# Reading a minibinder interface, mutant by mutant

Our target is a leucine-rich repeat domain-containing protein from Coriobacteriales.

Target sequence, possibly a single domain: MATYDHANTNYWSYGHQSITDVTGMGNLCGVREMQHTFNSCTALVEVDLSGLDPSSLEDLTYTFGGCSALVTIWVDSDWALPASGVSGFQTFYQCTSLVGGAGTTYASSRAGYQYMRIDGVGGAGYLTAKTS

Starting minibinder: MSEAKKELKELAKKVIEELKKGKYNAELFKKFSEMPIAEILPGLKKKVEDFKEILKENAKTEKDKMHAYAFFAMQVINEIEKQ

Modelled complex:
């Protein structure tokens, strides 16, 4: 049984320095808040969000803050944040190794929730579409 | 410097517990930020400076300040535990 009410994943892996990869987030439904979910996961290299439905997301504050080794975030190719009602202070703060699927590299001026999009879809982004 | 690191770690843990409850405990957070963190943990000198800049320049609301404190408090704990 993978279904449970997940209004938020706030602080789930906060400060966990041993995790290198994350999978299985697609088993969650109805997620609205991801505050600090992977904050300070300094060994995290790859996150696979395939299967995660972004339609209920509202808050991406510090979701990947301090993930300095994070290179790739995978999403389904139809990933799109809601057109409104989403916010997030410093979603990618200091994700200095992060590269979007079209080659966008990290910059401190591009650290907010707006960059939680597939690179090249609507502009620069840090997500990579998982296509077959 | 073992005693200073222990005190700093305990304070950072209290900060995190209050923030997870959604509480902006100004007295506690001020006490935490007034610790000589860069002297106790020299490897965090730049991160202390970055944190102070975030609070001054970017975290305009109490909510954003709370989140900046949560980020920085975890940086402190991680540095201490990296030993």
């Amino acid at each position: 049984m993978a279904t449970y009410d997940h209004a938020n994943t706030n602080y789930w892996s906060y400060g966990h320095q041993s995790i290198t990869d994350v999978t299985g987030m697609g088993n969650l439904c109805g997620v609205r808040e991801m505050q600090h979910t992977f904050n300070s996961c300094t060994a995290l290299v790859e996150v696979d969000l395939s299967g995660l439905d972004p339609s209920s997301l509202e808050d991406l504050t510090y979701t990947f803050g301090g993930c300095s080794a994070l290179v790739t975030i995978w999403v389904d190719s139809d990933w799109a944040l809601p057109a409104s009602g989403v916010s997030g202070f410093q979603t990618f703060y200091q994700c200095t190794s992060l590269v979007g699927g079209a080659g966008t590299t990290y910059a401190s001026s591009r650290a907010g929730y707006q960059y939680m999009r597939i690179d090249g879809v609507g502009g620069a982004g840090y997500l990579t579409a998982k296509t077959s | 410097m073992s005693e200073a690191k222990k005190e700093l770690k305990e304070l950072a843990k209290k900060v995190i517990e209050e923030l997870k409850k959604g509480k902006y405990n100004a007295e506690l957070f001020k006490k935490f930020s007034e610790m000589p963190i860069a002297e106790i943990l020299p490897g965090l000198k730049k991160k202390v400076e970055d944190f102070k800049e975030i609070l001054k320049e970017n975290a305009k609301t109490e909510k954003d300040k709370m989140h900046a404190y949560a980020f920085f408090a975890m940086q402190v704990i991680n540095e201490i535990e990296k030993q």

Every structure and outcome here comes from a model's prediction, and none from an experiment.

## 1. Phe71Trp

We begin in the binder's fourth helix with Phe71Trp, and the mutant ranks lower than the start. Tryptophan offers a broader aromatic face, but neither design can be placed on the target with confidence, so we have no contacts to explain the drop.

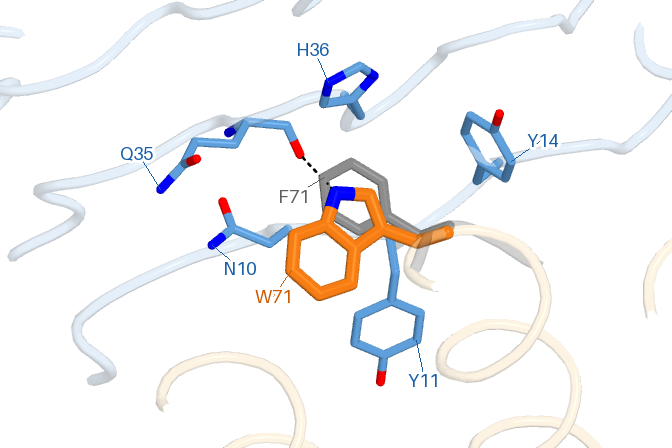
Phe71Trp near target Tyr11, Tyr14 and His36, with the old binder laid onto the new pose, the old side chain gray, the new one orange and the target blue. The close-ups each come from a single predicted structure, whose polar contacts are dashed; a bond that most other predictions lack is treated as absent in the text.

## 2. Gln75His

One turn along the same helix, Gln75His is disfavored by the calculation. A flexible amide becomes a stiffer ring, and the binding position remains uncertain. We keep the starting design.

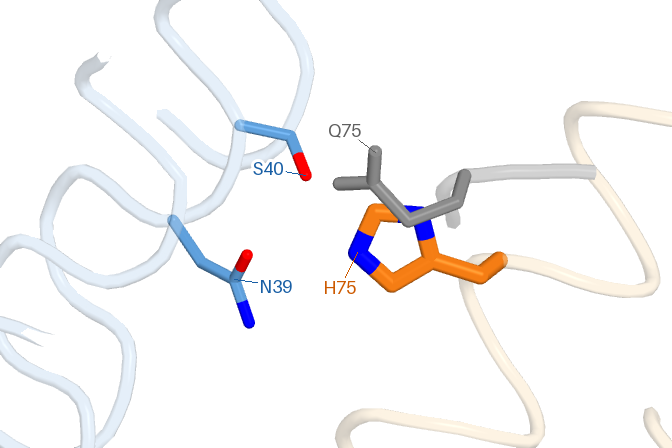
Gln75His with target Asn39 and Ser40.

## 3. Asp50Phe

With Asp50Phe, in the third helix, predicted binding is weaker. Trading a charge for a hydrophobic ring yields no reliable complex, so again the contacts cannot tell us why.

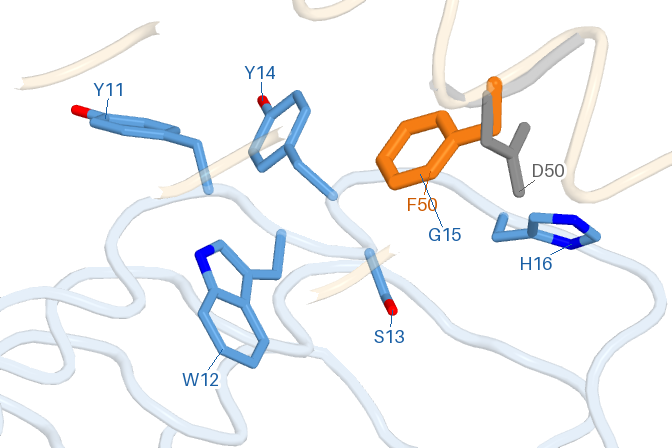
Asp50Phe near target Tyr11, Trp12 and Tyr14, with the old binder laid onto the new pose.

## 4. Asp64Glu

Back in the fourth helix, Asp64Glu ranks far higher. We now have a well-defined complex, in which Glu64 lies against the target's Phe89. The charge is unchanged and the side chain is just one methylene longer, so extra reach toward that ring may be what helps. This becomes the best design so far.

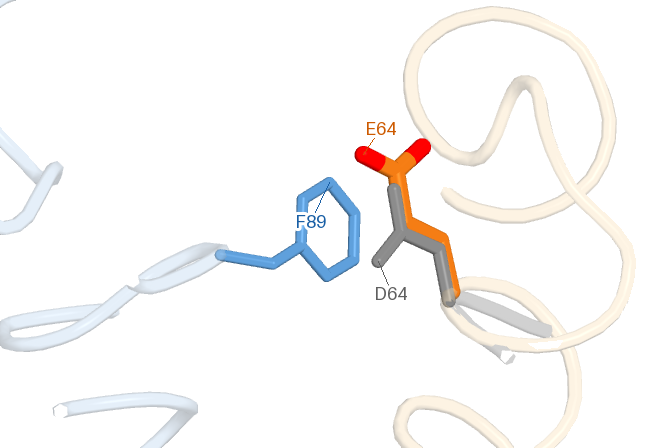
Asp64Glu with target Phe89.

## 5. His67Arg

Next comes His67Arg, also in the fourth helix, and predicted binding is much weaker. The histidine hydrogen-bonds to the target's His36 and nestles against Gln35, Thr61 and Tyr62. With arginine, the model no longer settles on a placement. A compact polar ring probably fits here better than a long, charged chain.

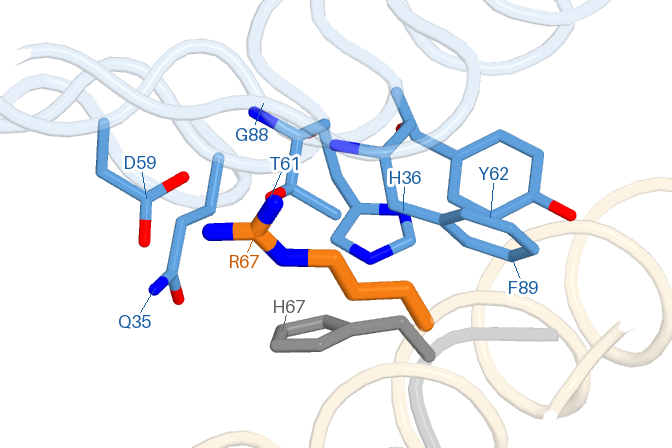
His67Arg among target Gln35, His36, Thr61 and Tyr62, with the mutant laid onto the earlier design's pose.

## 6. Ile16Gln and Phe71Ile

Pairing Ile16Gln with Phe71Ile is strongly disfavored. Ile16, in the first helix, rests on the target's Tyr11 and Tyr14, while Phe71 covers Tyr62, Gly65, Gly66 and Tyr93. The mutant has no dependable binding position. Both mutations alter a surface that meets tyrosines, and either could be responsible.

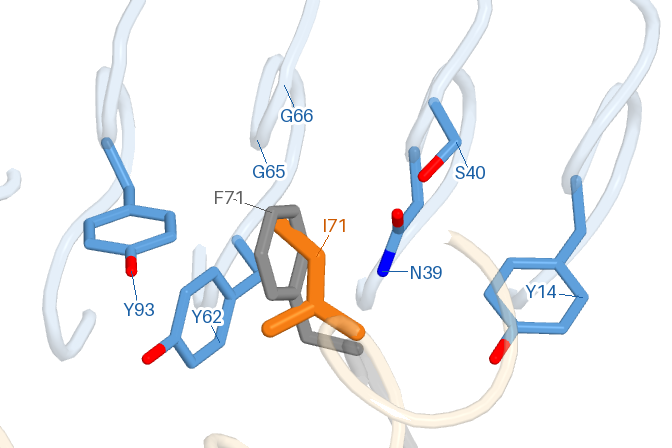
Phe71Ile with target Tyr62, Gly65, Gly66 and Tyr93.

## 7. Glu64His

Glu64His ranks far below the best design so far. Where glutamate meets the target's Phe89, you might expect a ring to stack well, yet the complex becomes uncertain. Histidine may lack the reach and flexibility this position needs.

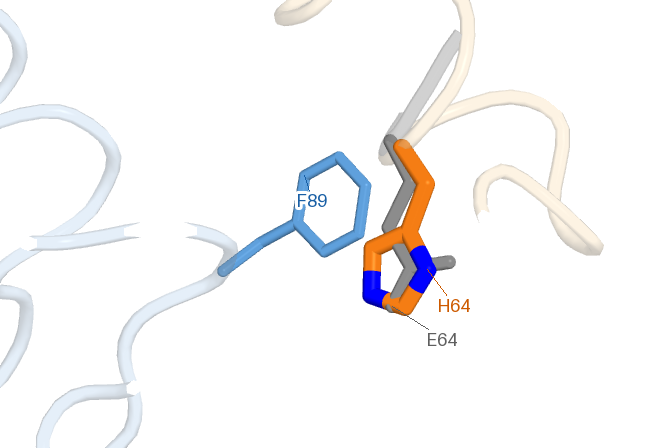
Glu64His with target Phe89.

## 8. Ala26Pro and Phe71Asn

With Ala26Pro and Phe71Asn together, predicted binding is stronger. Position 26, in the second helix, has no consistent contact with the target before or after. Asn71 gives up phenylalanine's contact with the target's Gly65 and Gly66, stays against Tyr62 and Tyr93, and adds a hydrogen bond to Asn39.

The neighbors adjust too. The binder's Gln75 gains a hydrogen bond to Gln94, and Met74 trades Gln17 for Tyr11 and His36, while His67 leaves Gln35 and Ala70 leaves Tyr11. The new polar pairings are a plausible explanation, but proline could contribute through the fold. We carry both mutations forward.

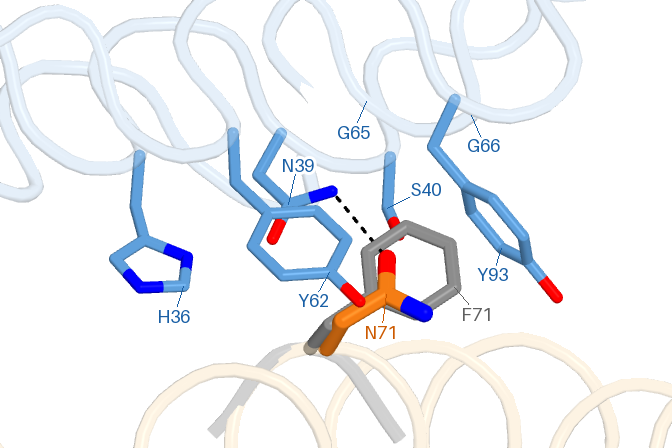
Phe71Asn with target Asn39, Tyr62 and Tyr93.

## 9. Asn58Phe and Ala59Trp

The calculation strongly disfavors Asn58Phe combined with Ala59Trp. The original residues, at the end of the third helix and in the following loop, both touch the target's Phe89. With two large aromatics there, the binder cannot be reliably placed. Crowding is a reasonable guess, though we cannot say which ring causes it.

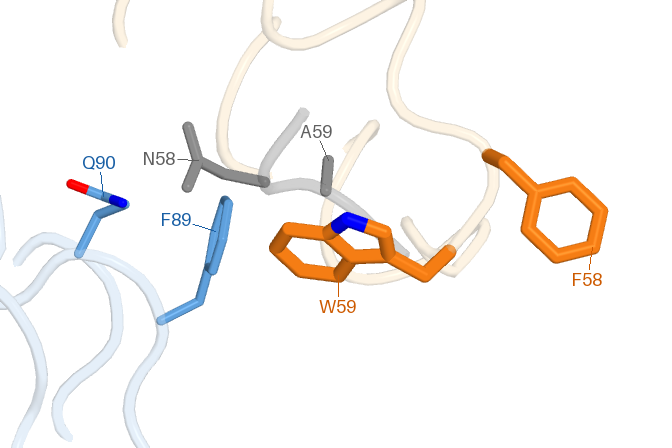
Asn58Phe and Ala59Trp near target Phe89 and Gln90, with the mutant laid onto the earlier design's pose.

## 10. Asp50Asn and Glu64Ala

Now take Asp50Asn with Glu64Ala: the mutant ranks much lower. Asp50 hydrogen-bonds to the target's Gln94, whereas the neutral asparagine only grazes Gln94 and Tyr93. Ala64 hardly reaches Phe89. The binder's Met74 also slips from Tyr11, His36 and Asn39 toward Gly15. New contacts elsewhere, including a hydrogen bond from Ala70's backbone to Tyr14, apparently fail to compensate for loosening both mutated sites.

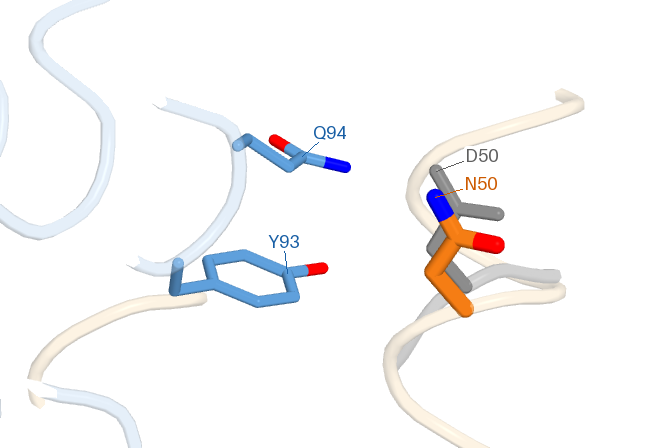
Asp50Asn with target Tyr93 and Gln94.

## 11. Leu19Ser

In the first helix, Leu19Ser is favored by the calculation. Leucine and serine both merely brush the target's Tyr11, so look next door: the binder's Lys20 now lies along Tyr14 and hydrogen-bonds to it. The smaller residue may let the helix settle so that lysine can reach. Ser19 joins the best design so far.

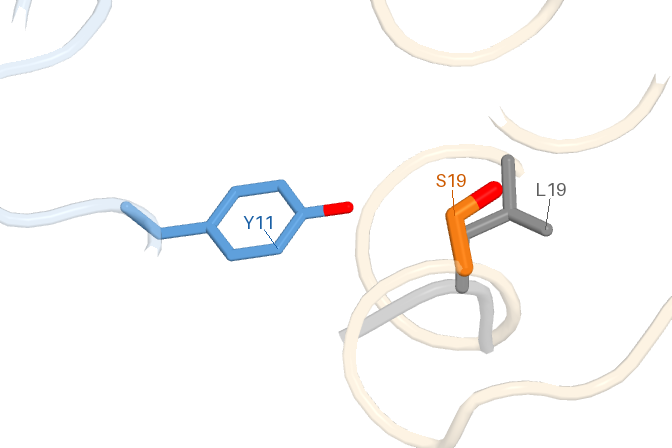
Leu19Ser with target Tyr11.

## 12. Ala70Leu

Ala70Leu, in the fourth helix, weakens predicted binding. Alanine scarcely meets the target's Tyr11 and His36; leucine presses against both and against Tyr14, to which its backbone hydrogen-bonds. But the binder's Lys20 loses its own bond to Tyr14, and Met74 shifts from Tyr11 and His36 to Gly15 and Ser40. Leucine seems to make its contacts at its neighbors' expense.

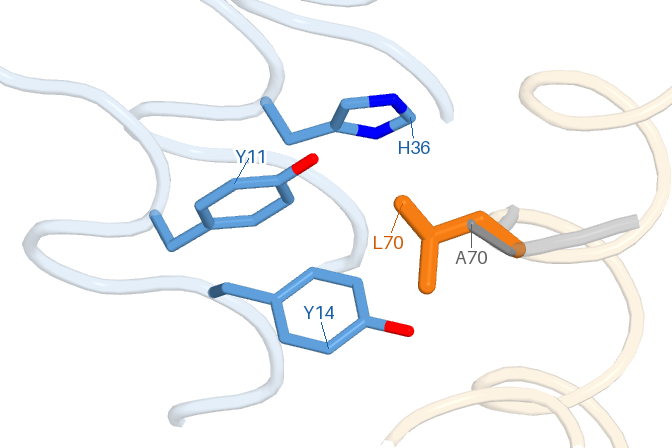
Ala70Leu with target Tyr11, Tyr14 and His36.

## 13. Glu64Ser and Asn78Gln

For Glu64Ser plus Asn78Gln, the ranking falls a long way. Serine still touches the target's Phe89. Asn78, late in the fourth helix, rests on Gln17, bonds to it through its own backbone, and hydrogen-bonds to the backbone of Ser40. The longer glutamine keeps the Ser40 bond but swaps the Gln17 bond for one to Gly15's backbone.

The binder's Glu81 gains a bond to Gln17, while Lys20 loses its bond to Tyr14. These exchanges do not readily explain so large a fall, and we cannot divide it between the mutations.

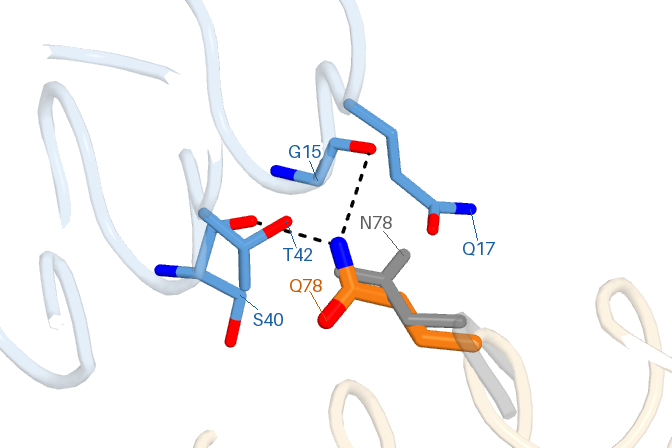
Asn78Gln with target Gly15, Gln17 and Ser40.

## 14. Ala59Val and His67Tyr

Predicted binding is far weaker with Ala59Val and His67Tyr. Valine keeps alanine's contact with the target's Phe89. Tyr67 stays on Thr61 and Tyr62 and reaches Phe89, but loses His36, hydrogen bond included. The binder's Gln75 also lets go of Gln94. As with arginine, the result suggests that histidine's pairing with His36 matters, although valine may share the blame.

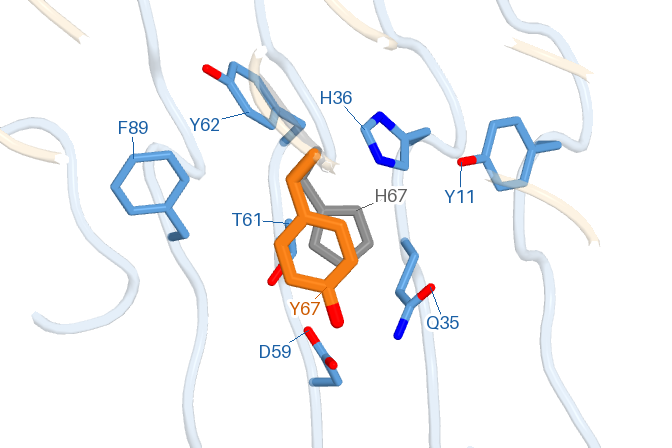
His67Tyr with target His36, Thr61, Tyr62 and Phe89.

## 15. Asn71Phe and Asn78Gln

Combining Asn71Phe with Asn78Gln gives a mutant that ranks lower. The restored phenylalanine covers the target's Gly65 and Gly66 again, but touches Asn39 without a hydrogen bond. Gln78 once more bonds to the backbones of Gly15 and Ser40, giving up the bond to Gln17.

Elsewhere on the binder, Ala70 and Gln75 gain hydrogen bonds, but Lys20 loses its bond to Tyr14, and Met74 leaves Tyr11 and His36. This fits a preference for asparagine at 71 without isolating it.

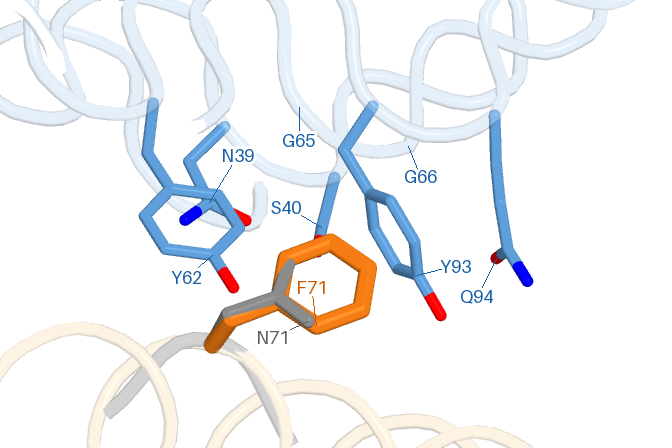
Asn71Phe with target Asn39, Tyr62, Gly65 and Tyr93.

## 16. Lys20Leu and Asn71Ala

Lys20Leu together with Asn71Ala is heavily disfavored. Leucine keeps lysine's contact with the target's Tyr11 but loses Tyr14. Alanine keeps Tyr62 but loses Tyr93 and the bond to Asn39. Neither new side chain can hydrogen-bond, which probably costs more than the binder's Ile54 recovers by reaching Gln90.

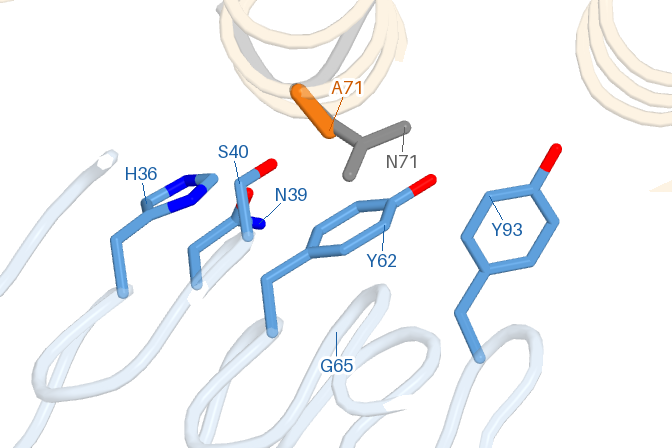
Asn71Ala with target Asn39, Tyr62 and Tyr93.

## 17. Glu64Arg

Reversing a charge with Glu64Arg makes predicted binding weaker. Arginine still lies against the target's Phe89, but the binder's Gln75 loses its bond to Gln94. A long, flexible chain seems able to preserve the local contact, while its greater size or opposite charge may disturb the wider fit.

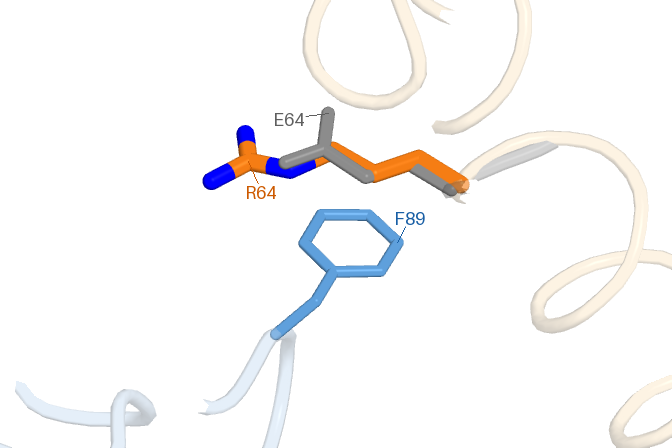
Glu64Arg with target Phe89.

## 18. Ala59Ser and Asn78Asp

The pair Ala59Ser and Asn78Asp ranks lower. Serine remains against the target's Phe89, but Asp78 loses Gln17 and only skims Ser40. Unlike asparagine, a charged aspartate side chain cannot donate a hydrogen bond, which may explain the lost link to Ser40's backbone. The binder's Lys20 also leaves Tyr14, and Gln75 loses its bond to Gln94, although His67 regains Gln35. Neither mutation is tested alone.

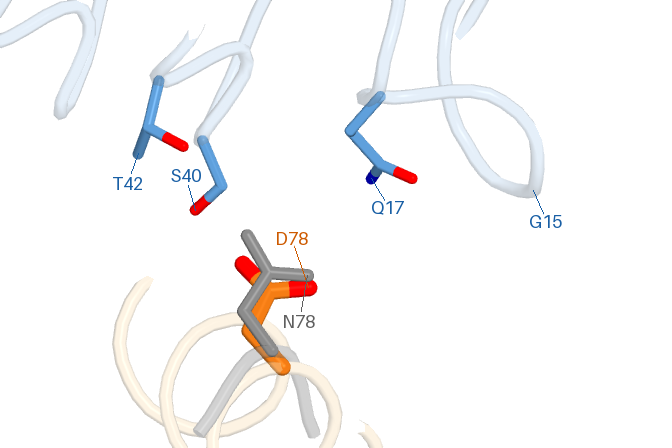
Asn78Asp with target Gln17 and Ser40.

## What this target wants

The best design overall is mutant 11, carrying Leu19Ser, Ala26Pro, Asp64Glu and Phe71Asn. It ranks far above the start, and its modelled interface is confident.

Final sequence: MSEAKKELKELAKKVIEESKKGKYNPELFKKFSEMPIAEILPGLKKKVEDFKEILKENAKTEKEKMHAYANFAMQVINEIEKQ

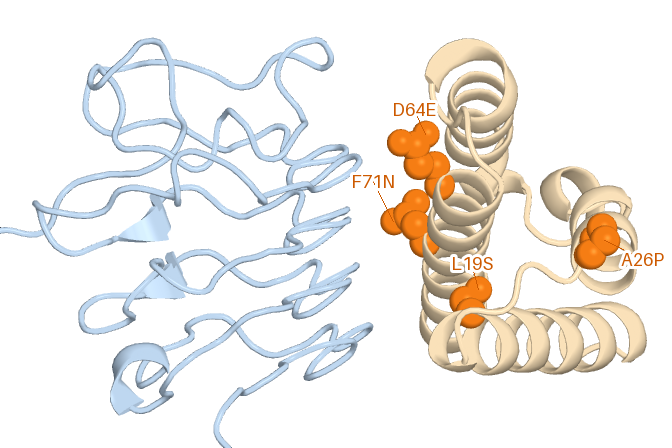
The final complex, with the target pale blue, the binder pale orange and the side chains that differ from the start as orange spheres.

The predictions favor a binder that meets the target's loops with compact polar side chains along its fourth helix. His67 bonds to the target's His36, Asn71 to Asn39 while resting on Tyr62 and Tyr93, and Asn78 to Gln17 and Ser40. Between them, the binder's flexible, hydrophobic Met74 touches Tyr11, Tyr14, His36 and Asn39, and its Gln75 and Asp50 both bond to Gln94.

At the target's Phe89, the calculation prefers glutamate at binder position 64, alongside Ile54, Asn58 and a small Ala59. At the target's Tyr14, it favors Ile16 and a long hydrogen-bond donor, Lys20, with a small serine at 19. Support is clearest for Glu64, His67, Ala70 and Ser19, each compared through single mutations; the other preferences rest on paired mutations or contacts.

The predictions argue against extra bulk at 67 and 70, paired aromatics at 58 and 59, and shorter, stiffer or positively charged replacements at 64. Above all, they discourage gaining contact at one position at the cost of its neighbors' hydrogen bonds.